Designing a minibinder for an HTH HARE-type domain protein

The target is an HTH HARE-type domain-containing protein from Planctomycetota.

Target sequence: MKTTKKNTKKQTSKKQTAKKPQAAKNVPAEPAKKMSGLDAAAKVLAEAGEPMNAKAIVETALAKGYWATGGKTPQGTLHAAMSREIVAKQDKSRFRKAARGMFELNR

Starting binder: SNYLSPAEIERVIREIFDKYGGSEKAAGDVYMELFLRYEPAFGSRRQRRRTKRTLRRVGRERGPEAERLAAMLVELIDDFPQ

Co-folded model of the target and the binder:
Amino acid sequence: MKTTKKNTKKQTSKKQTAKKPQAAKNVPAEPAKKMSGLDAAAKVLAEAGEPMNAKAIVETALAKGYWATGGKTPQGTLHAAMSREIVAKQDKSRFRKAARGMFELNR
Amino acid sequence: SNYLSPAEIERVIREIFDKYGGSEKAAGDVYMELFLRYEPAFGSRRQRRRTKRTLRRVGRERGPEAERLAAMLVELIDDFPQ
């Protein structure tokens, strides 16, 4: 017969992963899944499909649980980080300015 | 909040320009470091105005490349979310 492999259809999206630990023995299946601020910003912008200012991006990322921050002005931190990537990488940056203070994905 | 005096702002700006050589290619790194050291000053219109004025002056003193760096930093500060 065959015998294993049948129960692993997890991942199907419902976020609340049901079982993960059958392989990695000691690695918790869901350590903090928070992504970096820039990764969270990219995800928020991709889902929004329109330009957003740094404050809106932060609020959305926090509300959706993509990012956790302890800083006093997280919108300033994200603004600085996205701006740094745009300056450093130009055409290769994930972000570009759509207008003053408004960011979008750089396709 | 951590208010910085005009002399402290100038010292920090000069230190950062020395660290990055006044290169406009470093503008993003400079802005990030300036923000991290000056976060409270970015919340005040007076402090932002003072910072921009000092950036322009230090940039002019250091030559054309530093002047372009300062101009880029001024634009980034003007773009800072209020």

Every structure here, and every gain, loss or lack of change in binding, is computed rather than measured.

1. Q: In the starting binder, our reference, F35 rests against target G76 and T77, while D29 grazes target R84 and L76 grazes target H79 and S83. I'm worried D29N+F35M+L76E might wreck binding. Should I be?

A: Yes, binding is predicted to worsen sharply, and the variant has no reliable placement on the target. Glycine has no side chain, so target G76 offers exposed backbone that a flat ring may cover better than a flexible methionine. Removing a negative charge near target R84 could also hurt.

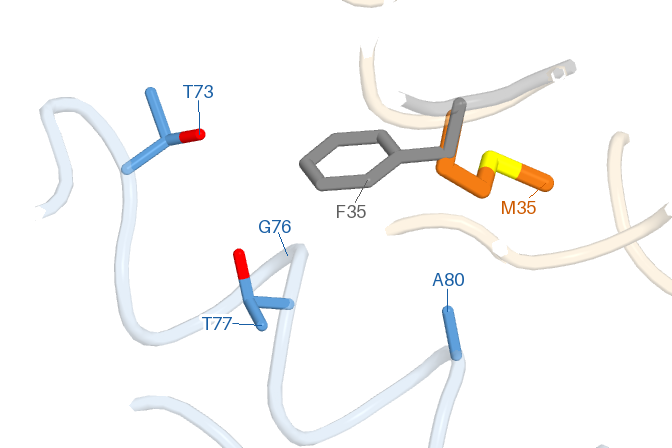
F35M beside target T73, G76, T77 and A80, with the old side chain gray, the new one orange and target residues blue. The close-ups each come from a single predicted structure, whose polar contacts are dashed; the text goes by what most predictions agree on, which may be fewer bonds.

2. Q: Binder Y31 hydrogen-bonds to target H79 and lies against target H79, A80 and S83. Binder F80 covers target G76, and binder P81 meets target Q75 and H79. In which direction does Y31L+F80Y+P81M push binding?

A: Steeply downward in the prediction, with no trustworthy complex to inspect. Leucine has neither tyrosine's ring nor its hydroxyl, so Y31L is a plausible culprit, though it is not tested alone.

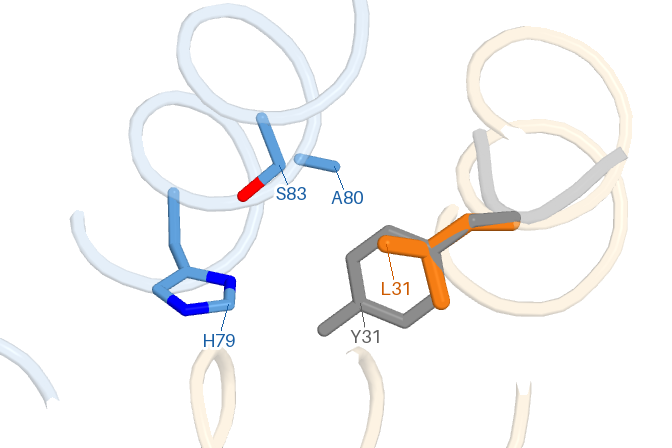
Y31L overlaid on the reference pose, with target H79, A80 and S83.

3. Q: Binder E24 has no lasting contact, L76 brushes target H79 and S83, and F80 sits over target G76. What is the net effect of E24Q+L76Y+F80L?

A: A large predicted loss, leaving the binding mode uncertain. A branched leucine may fit the glycine surface less well than a ring does, and tyrosine may be too bulky at binder position 76.

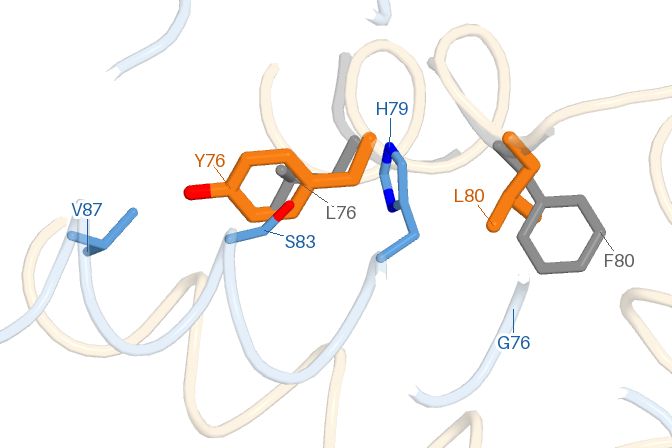
L76Y and F80L with target G76, H79, S83 and V87.

4. Q: Binder F35 and F80 both lean on target G76, with F35 also reaching target T77. Binder P81 lies against target Q75 and H79. Should I worry about F35Q+F80M+P81R?

A: Yes, expected binding falls a long way, and no convincing pose emerges. Both rings over target G76 disappear at once, which probably costs close nonpolar contact. The arginine also adds positive charge against a target already rich in it.

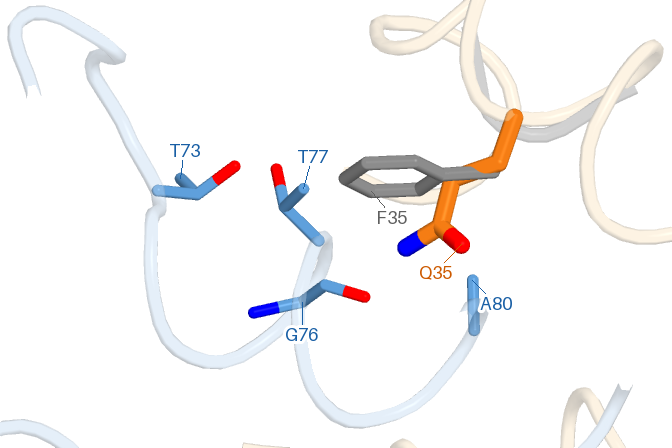
F35Q overlaid on the reference pose, with target T73, G76, T77 and A80.

5. Q: Binder G28 skims target R84 and V87, M32 nestles against target A80, A81 and R84, and R46 makes no regular contact. Which way does G28S+M32F+R46A move binding?

A: Far downward, by the computed estimate, and the binder's position is unresolved. Methionine can bend to follow the shallow surface made by the target's alanines. A rigid ring may not, especially with a new side chain one helical turn away at binder position 28.

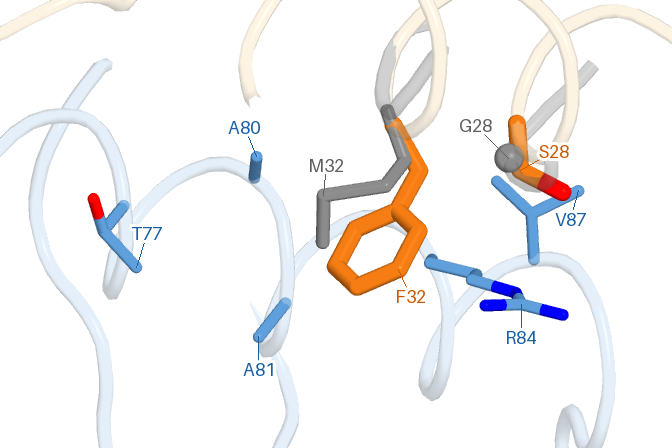
M32F and G28S with target T77, A80, A81, R84 and V87.

6. Q: Binder G28, M32 and F35 line one face of the second helix, meeting the target around V87, A80 and G76, respectively. What is the net effect of G28S+M32I+F35L?

A: A heavy modelled loss, with no dependable docking. Isoleucine and leucine keep the face hydrophobic but change its contours, which suggests that shape matters here. G28S is shared with step 5, however, and could contribute to both results.

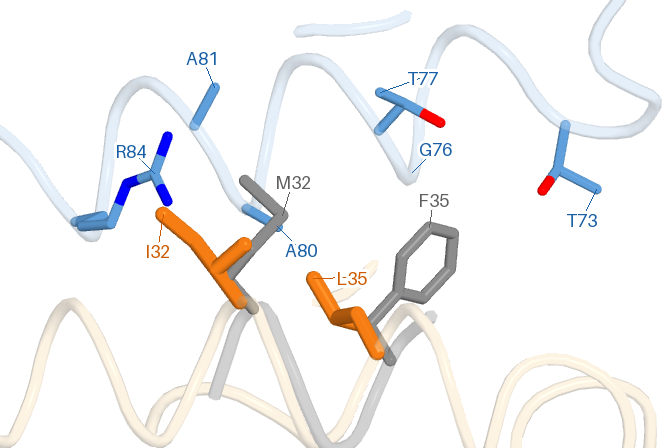
M32I and F35L overlaid on the reference pose, with target G76, T77, A80, A81 and R84.

7. Q: Binder A27 just reaches target V87, E39 hydrogen-bonds to target T73, and D78 has a backbone hydrogen bond with target R100. Might A27K+E39K+D78N damage binding?

A: Yes, severely, according to the prediction, which settles on no clear arrangement. Lysine cannot accept hydrogen bonds as glutamate does. All the mutations also make the binder more positive, probably a poor match for a site containing target K72, R84 and R100.

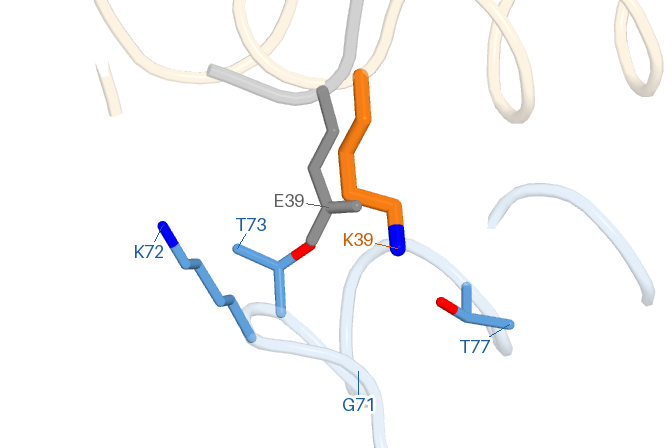
E39K with target G71, K72, T73 and T77.

8. Q: Binder E24 stays clear of the target, while Y31 hydrogen-bonds to target H79 and E39 to target T73. In which direction does E24N+Y31L+E39L push binding?

A: Strongly downward in the model, without a credible pose. Leucine side chains cannot make hydrogen bonds, so the likely cost is the loss of polar anchors at separate points along the binder's second helix.

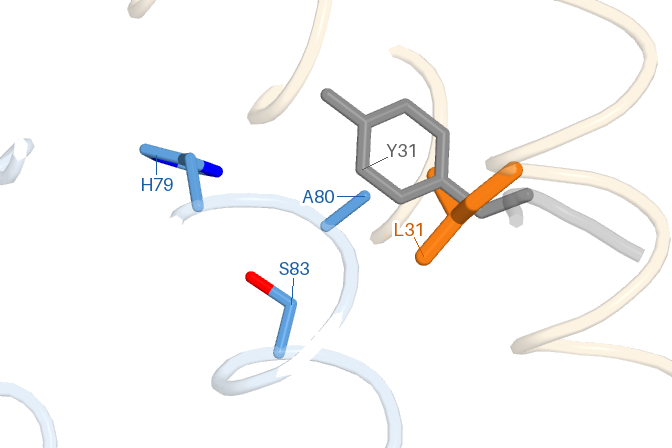
Y31L with target H79, A80 and S83.

9. Q: Binder D79 forms a salt bridge with target K97 and hydrogen-bonds to target H79 and the backbone of target G101. Binder D78 has its backbone hydrogen bond with target R100, and E39 bonds to target T73. What is the net effect of E39L+D78E+D79R?

A: A predicted loss, less drastic than the earlier ones, though the placement is again unreliable. Arginine would put a positive charge where aspartate paired with target K97, making D79R a natural suspect. Any effect of D78E is hidden by its companions.

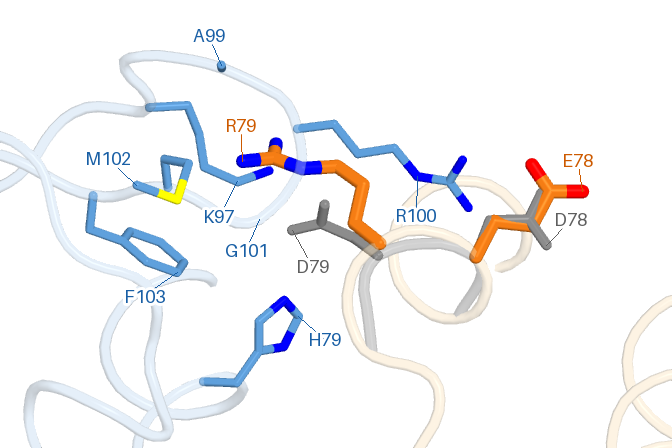
D79R and D78E overlaid on the reference pose, with target H79, K97, R100 and G101.

10. Q: Binder D18 and Y38 have no persistent contacts, and K25 only brushes target V87. I'm worried D18N+K25A+Y38L might spoil binding. Should I be?

A: No, it is predicted to enhance it, and this variant becomes the reference. None of the new side chains holds a contact with the target. Elsewhere, binder P81 picks up target A54, while binder Y31 lets go of target S83. These contacts don't explain the gain, and an indirect effect on the binder's fold is only a possibility.

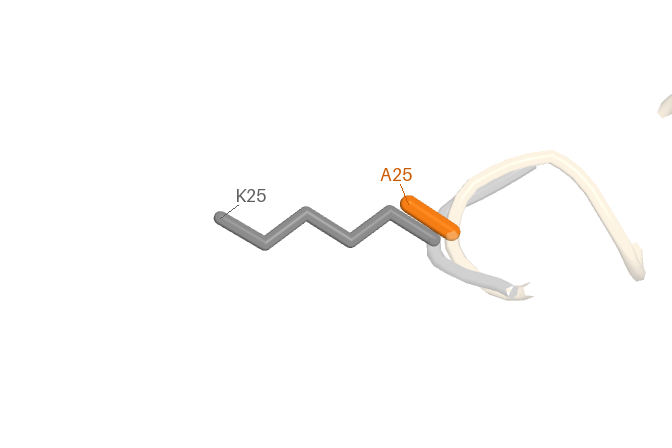
K25A, with no target residue close enough to be drawn.

11. Q: Binder A27 and G28 sit at the edge of target V87, with G28 also near target R84. Binder A70 has no stable contact. Which way does A27L+G28A+A70V move binding?

A: Sharply downward in the calculation, and the complex is poorly defined. Every mutation adds bulk. The small residues at binder positions 27 and 28 may be what lets the helices approach closely, although valine could instead disturb the binder's own fold.

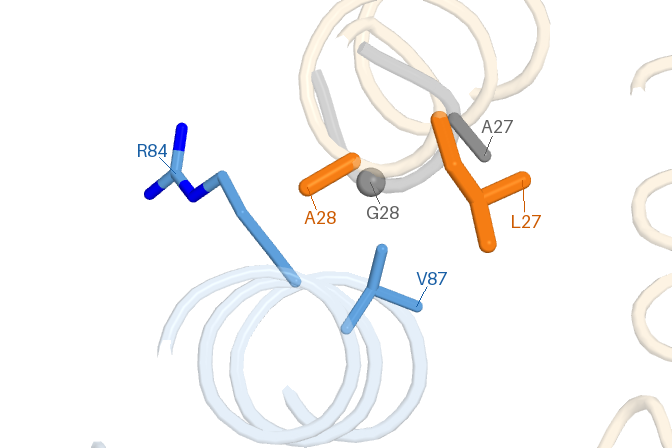
G28A and A27L overlaid on the reference pose, with target R84 and V87.

12. Q: Binder G28 grazes target R84 and V87, and L76 grazes target H79 and S83. Binder E39 hydrogen-bonds to both the side chain and backbone of target T73. What is the net effect of G28D+E39L+L76K?

A: A large expected loss, with no believable binding mode. Aspartate near target R84 looks attractive by charge, but there may be no room for it. E39L also gives up the side chain that held target T73.

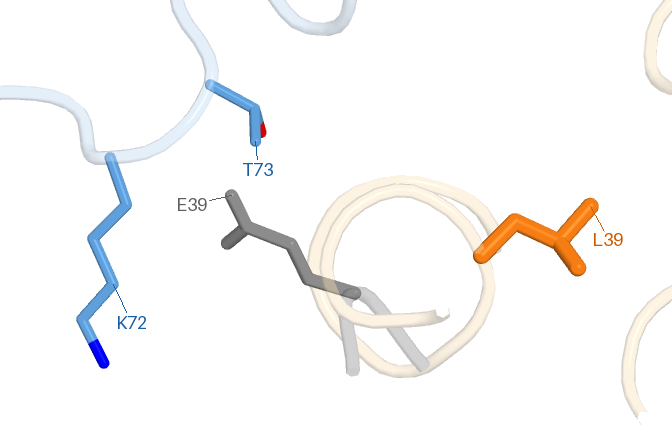
E39L overlaid on the reference pose, with target K72 and T73.

13. Q: Binder Y31 hydrogen-bonds to target H79 and lies against it and target A80. Binder M72 contacts target V87, and F80 covers target G76. Is Y31F+M72F+F80Y cause for worry?

A: Yes, predicted binding drops steeply, and the pose is left in doubt. Phenylalanine keeps the ring at binder position 31 but loses the hydroxyl, consistent with that hydrogen bond mattering. Crowding from the ring at position 72 or the hydroxyl at position 80 would fit the result too.

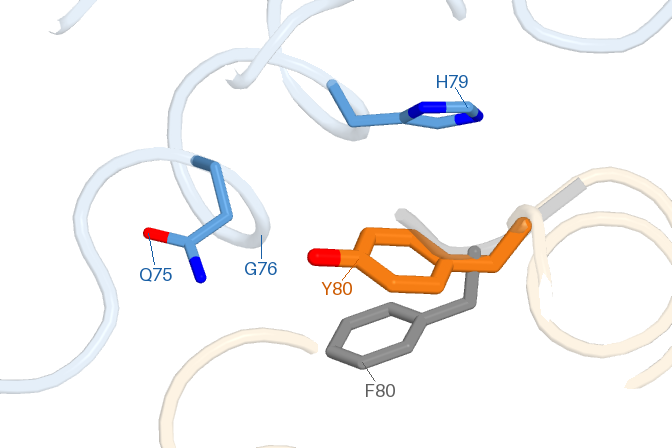
F80Y with target Q75, G76 and H79.

14. Q: Binder D79 pairs with target K97, hydrogen-bonds with target H79 and G101, and touches target R100. Binder G28 skims target R84 and V87, and F80 rests on target G76. In which direction does G28L+D79A+F80Y push binding?

A: A long way down in the model, which cannot place the binder with confidence. Alanine removes the charged group that held target K97 and G101, while the other mutations add bulk where space may be tight.

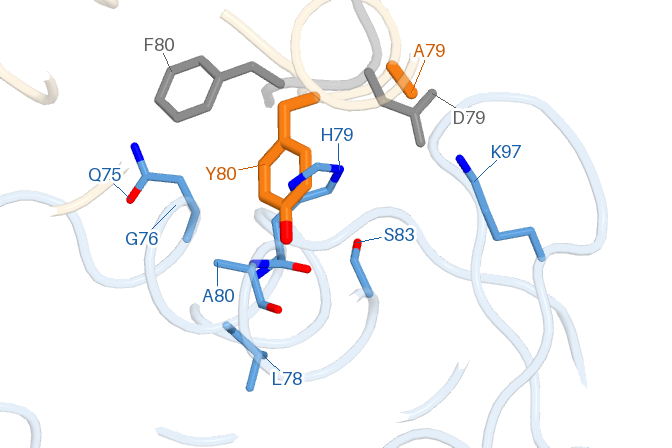
D79A and F80Y overlaid on the reference pose, with target G76, H79 and K97.

15. Q: Binder L76 lightly touches target H79 and S83, D78 now only grazes target R100, and P81 lies against target A54, Q75 and H79. What is the net effect of L76M+D78E+P81Q?

A: A large predicted gain, and this variant becomes the reference. Binder E78 forms a salt bridge with target R100, presumably because glutamate reaches farther than aspartate. Binder M76 brushes target H79 and V87, and Q81 holds no contact. Binder F80 now leans on target H79 and gains a backbone hydrogen bond with it, while binder D79 loses its own. Binder E39 also settles against target T73. The salt bridge and a reseated binder tail are both plausible causes, and the mutations share the credit.

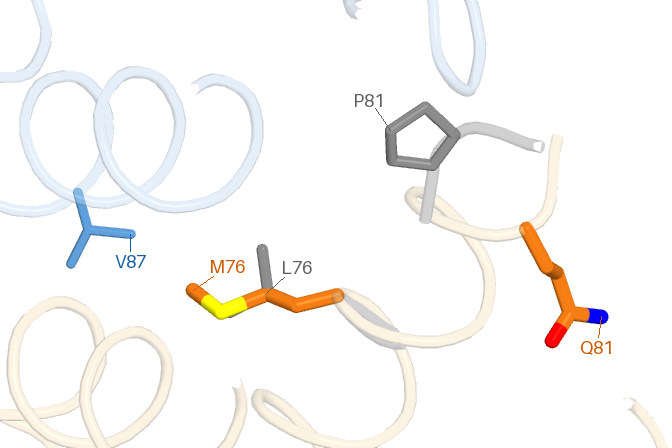
P81Q and L76M with target V87, the previous binder overlaid on the new pose.

16. Q: Binder A27 grazes target V87, E75 forms a salt bridge with target R100, and F80 contacts target G76 and H79. Should I worry about A27L+E75K+F80V?

A: Yes, computed binding is much worse, and the binder adopts a different pose. Binder L27 just reaches target A88, while K75 and V80 make no lasting contact. Lysine probably repels the arginine that glutamate attracted, and valine seems too short to replace the ring.

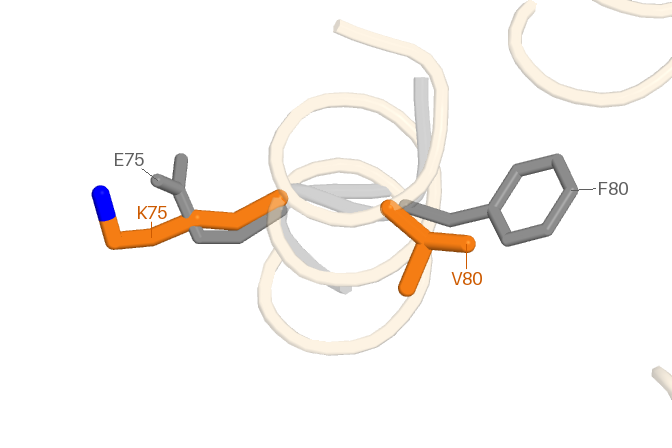
F80V and E75K, with the reference binder overlaid on the new pose and no target residue close enough to be drawn.

17. Q: Binder S1 is away from the interface, G28 skims target R84 and V87, and E75 pairs with target R100. Which way does S1N+G28S+E75D move binding?

A: Markedly downward in the prediction. Binder N1 remains out of contact, D75 keeps the salt bridge, S28 presses against target R84, and F80 gains target Q75. However, binder Y31 loses its hydrogen bond to target H79. The serine may nudge the helix out of position, so added contact need not mean a better fit.

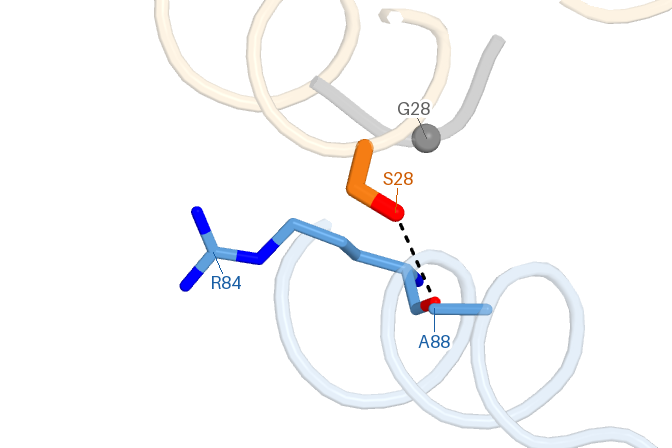
G28S with target R84 and A88.

18. Q: Binder E75 pairs with target R100, M76 brushes target H79 and V87, and F80 lies against target G76 and H79. What is the net effect of E75Q+M76L+F80Y?

A: A large modelled loss, with no reliable complex. Neutral glutamine cannot keep the salt bridge, M76L undoes part of step 15, and F80Y again appears in a losing variant. Any of these could be responsible.

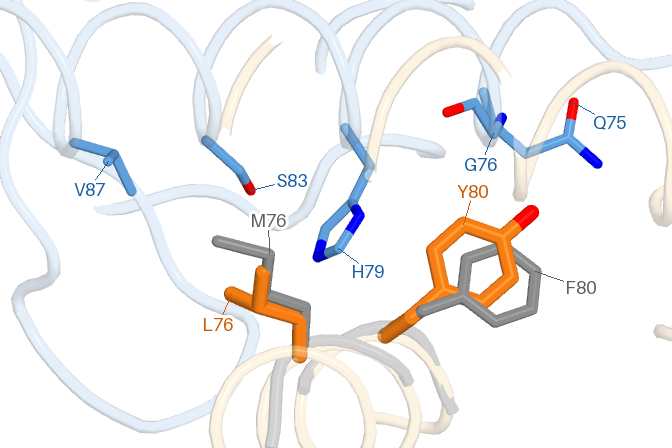
F80Y and M76L overlaid on the reference pose, with target Q75, G76, H79, S83 and V87.

The best design is the one from step 15, carrying D18N+K25A+Y38L+L76M+D78E+P81Q. It is predicted to bind far better than the starting binder, with a confidently modelled interface.

Final binder: SNYLSPAEIERVIREIFNKYGGSEAAAGDVYMELFLRLEPAFGSRRQRRRTKRTLRRVGRERGPEAERLAAMLVEMIEDFQQ

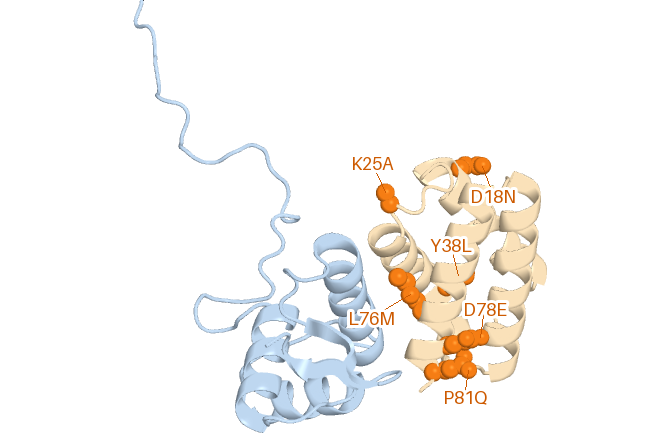
The final complex, with the target pale blue, the binder pale orange and the side chains that differ from the start as orange spheres.

So what does this target want? The predictions favor a close nonpolar fit along the target helix running from G76 to V87. Binder F35 and F80 supply rings over target G76, and flexible binder M32 follows target A80, A81 and R84. Hydrogen bonds appear to position that surface, with binder Y31 holding target H79 and binder E39 holding target T73.

Around this core, the predictions favor acidic side chains facing the target's positive charges. Binder D29 pairs with target R84, D79 with target K97, and both E75 and E78 with target R100. Binder D79 also hydrogen-bonds to target H79 and G101. The best design has methionine at binder position 76 and glutamine at 81, though neither is shown to help alone.

The predictions argue against enlarging binder A27 or G28, replacing the aromatic residues at 31, 35 and 80 even with close relatives, and neutralizing or reversing the charge at 39, 75 or 79. Because the mutations always come in groups, these are patterns across variants, and the contribution of each position remains an inference.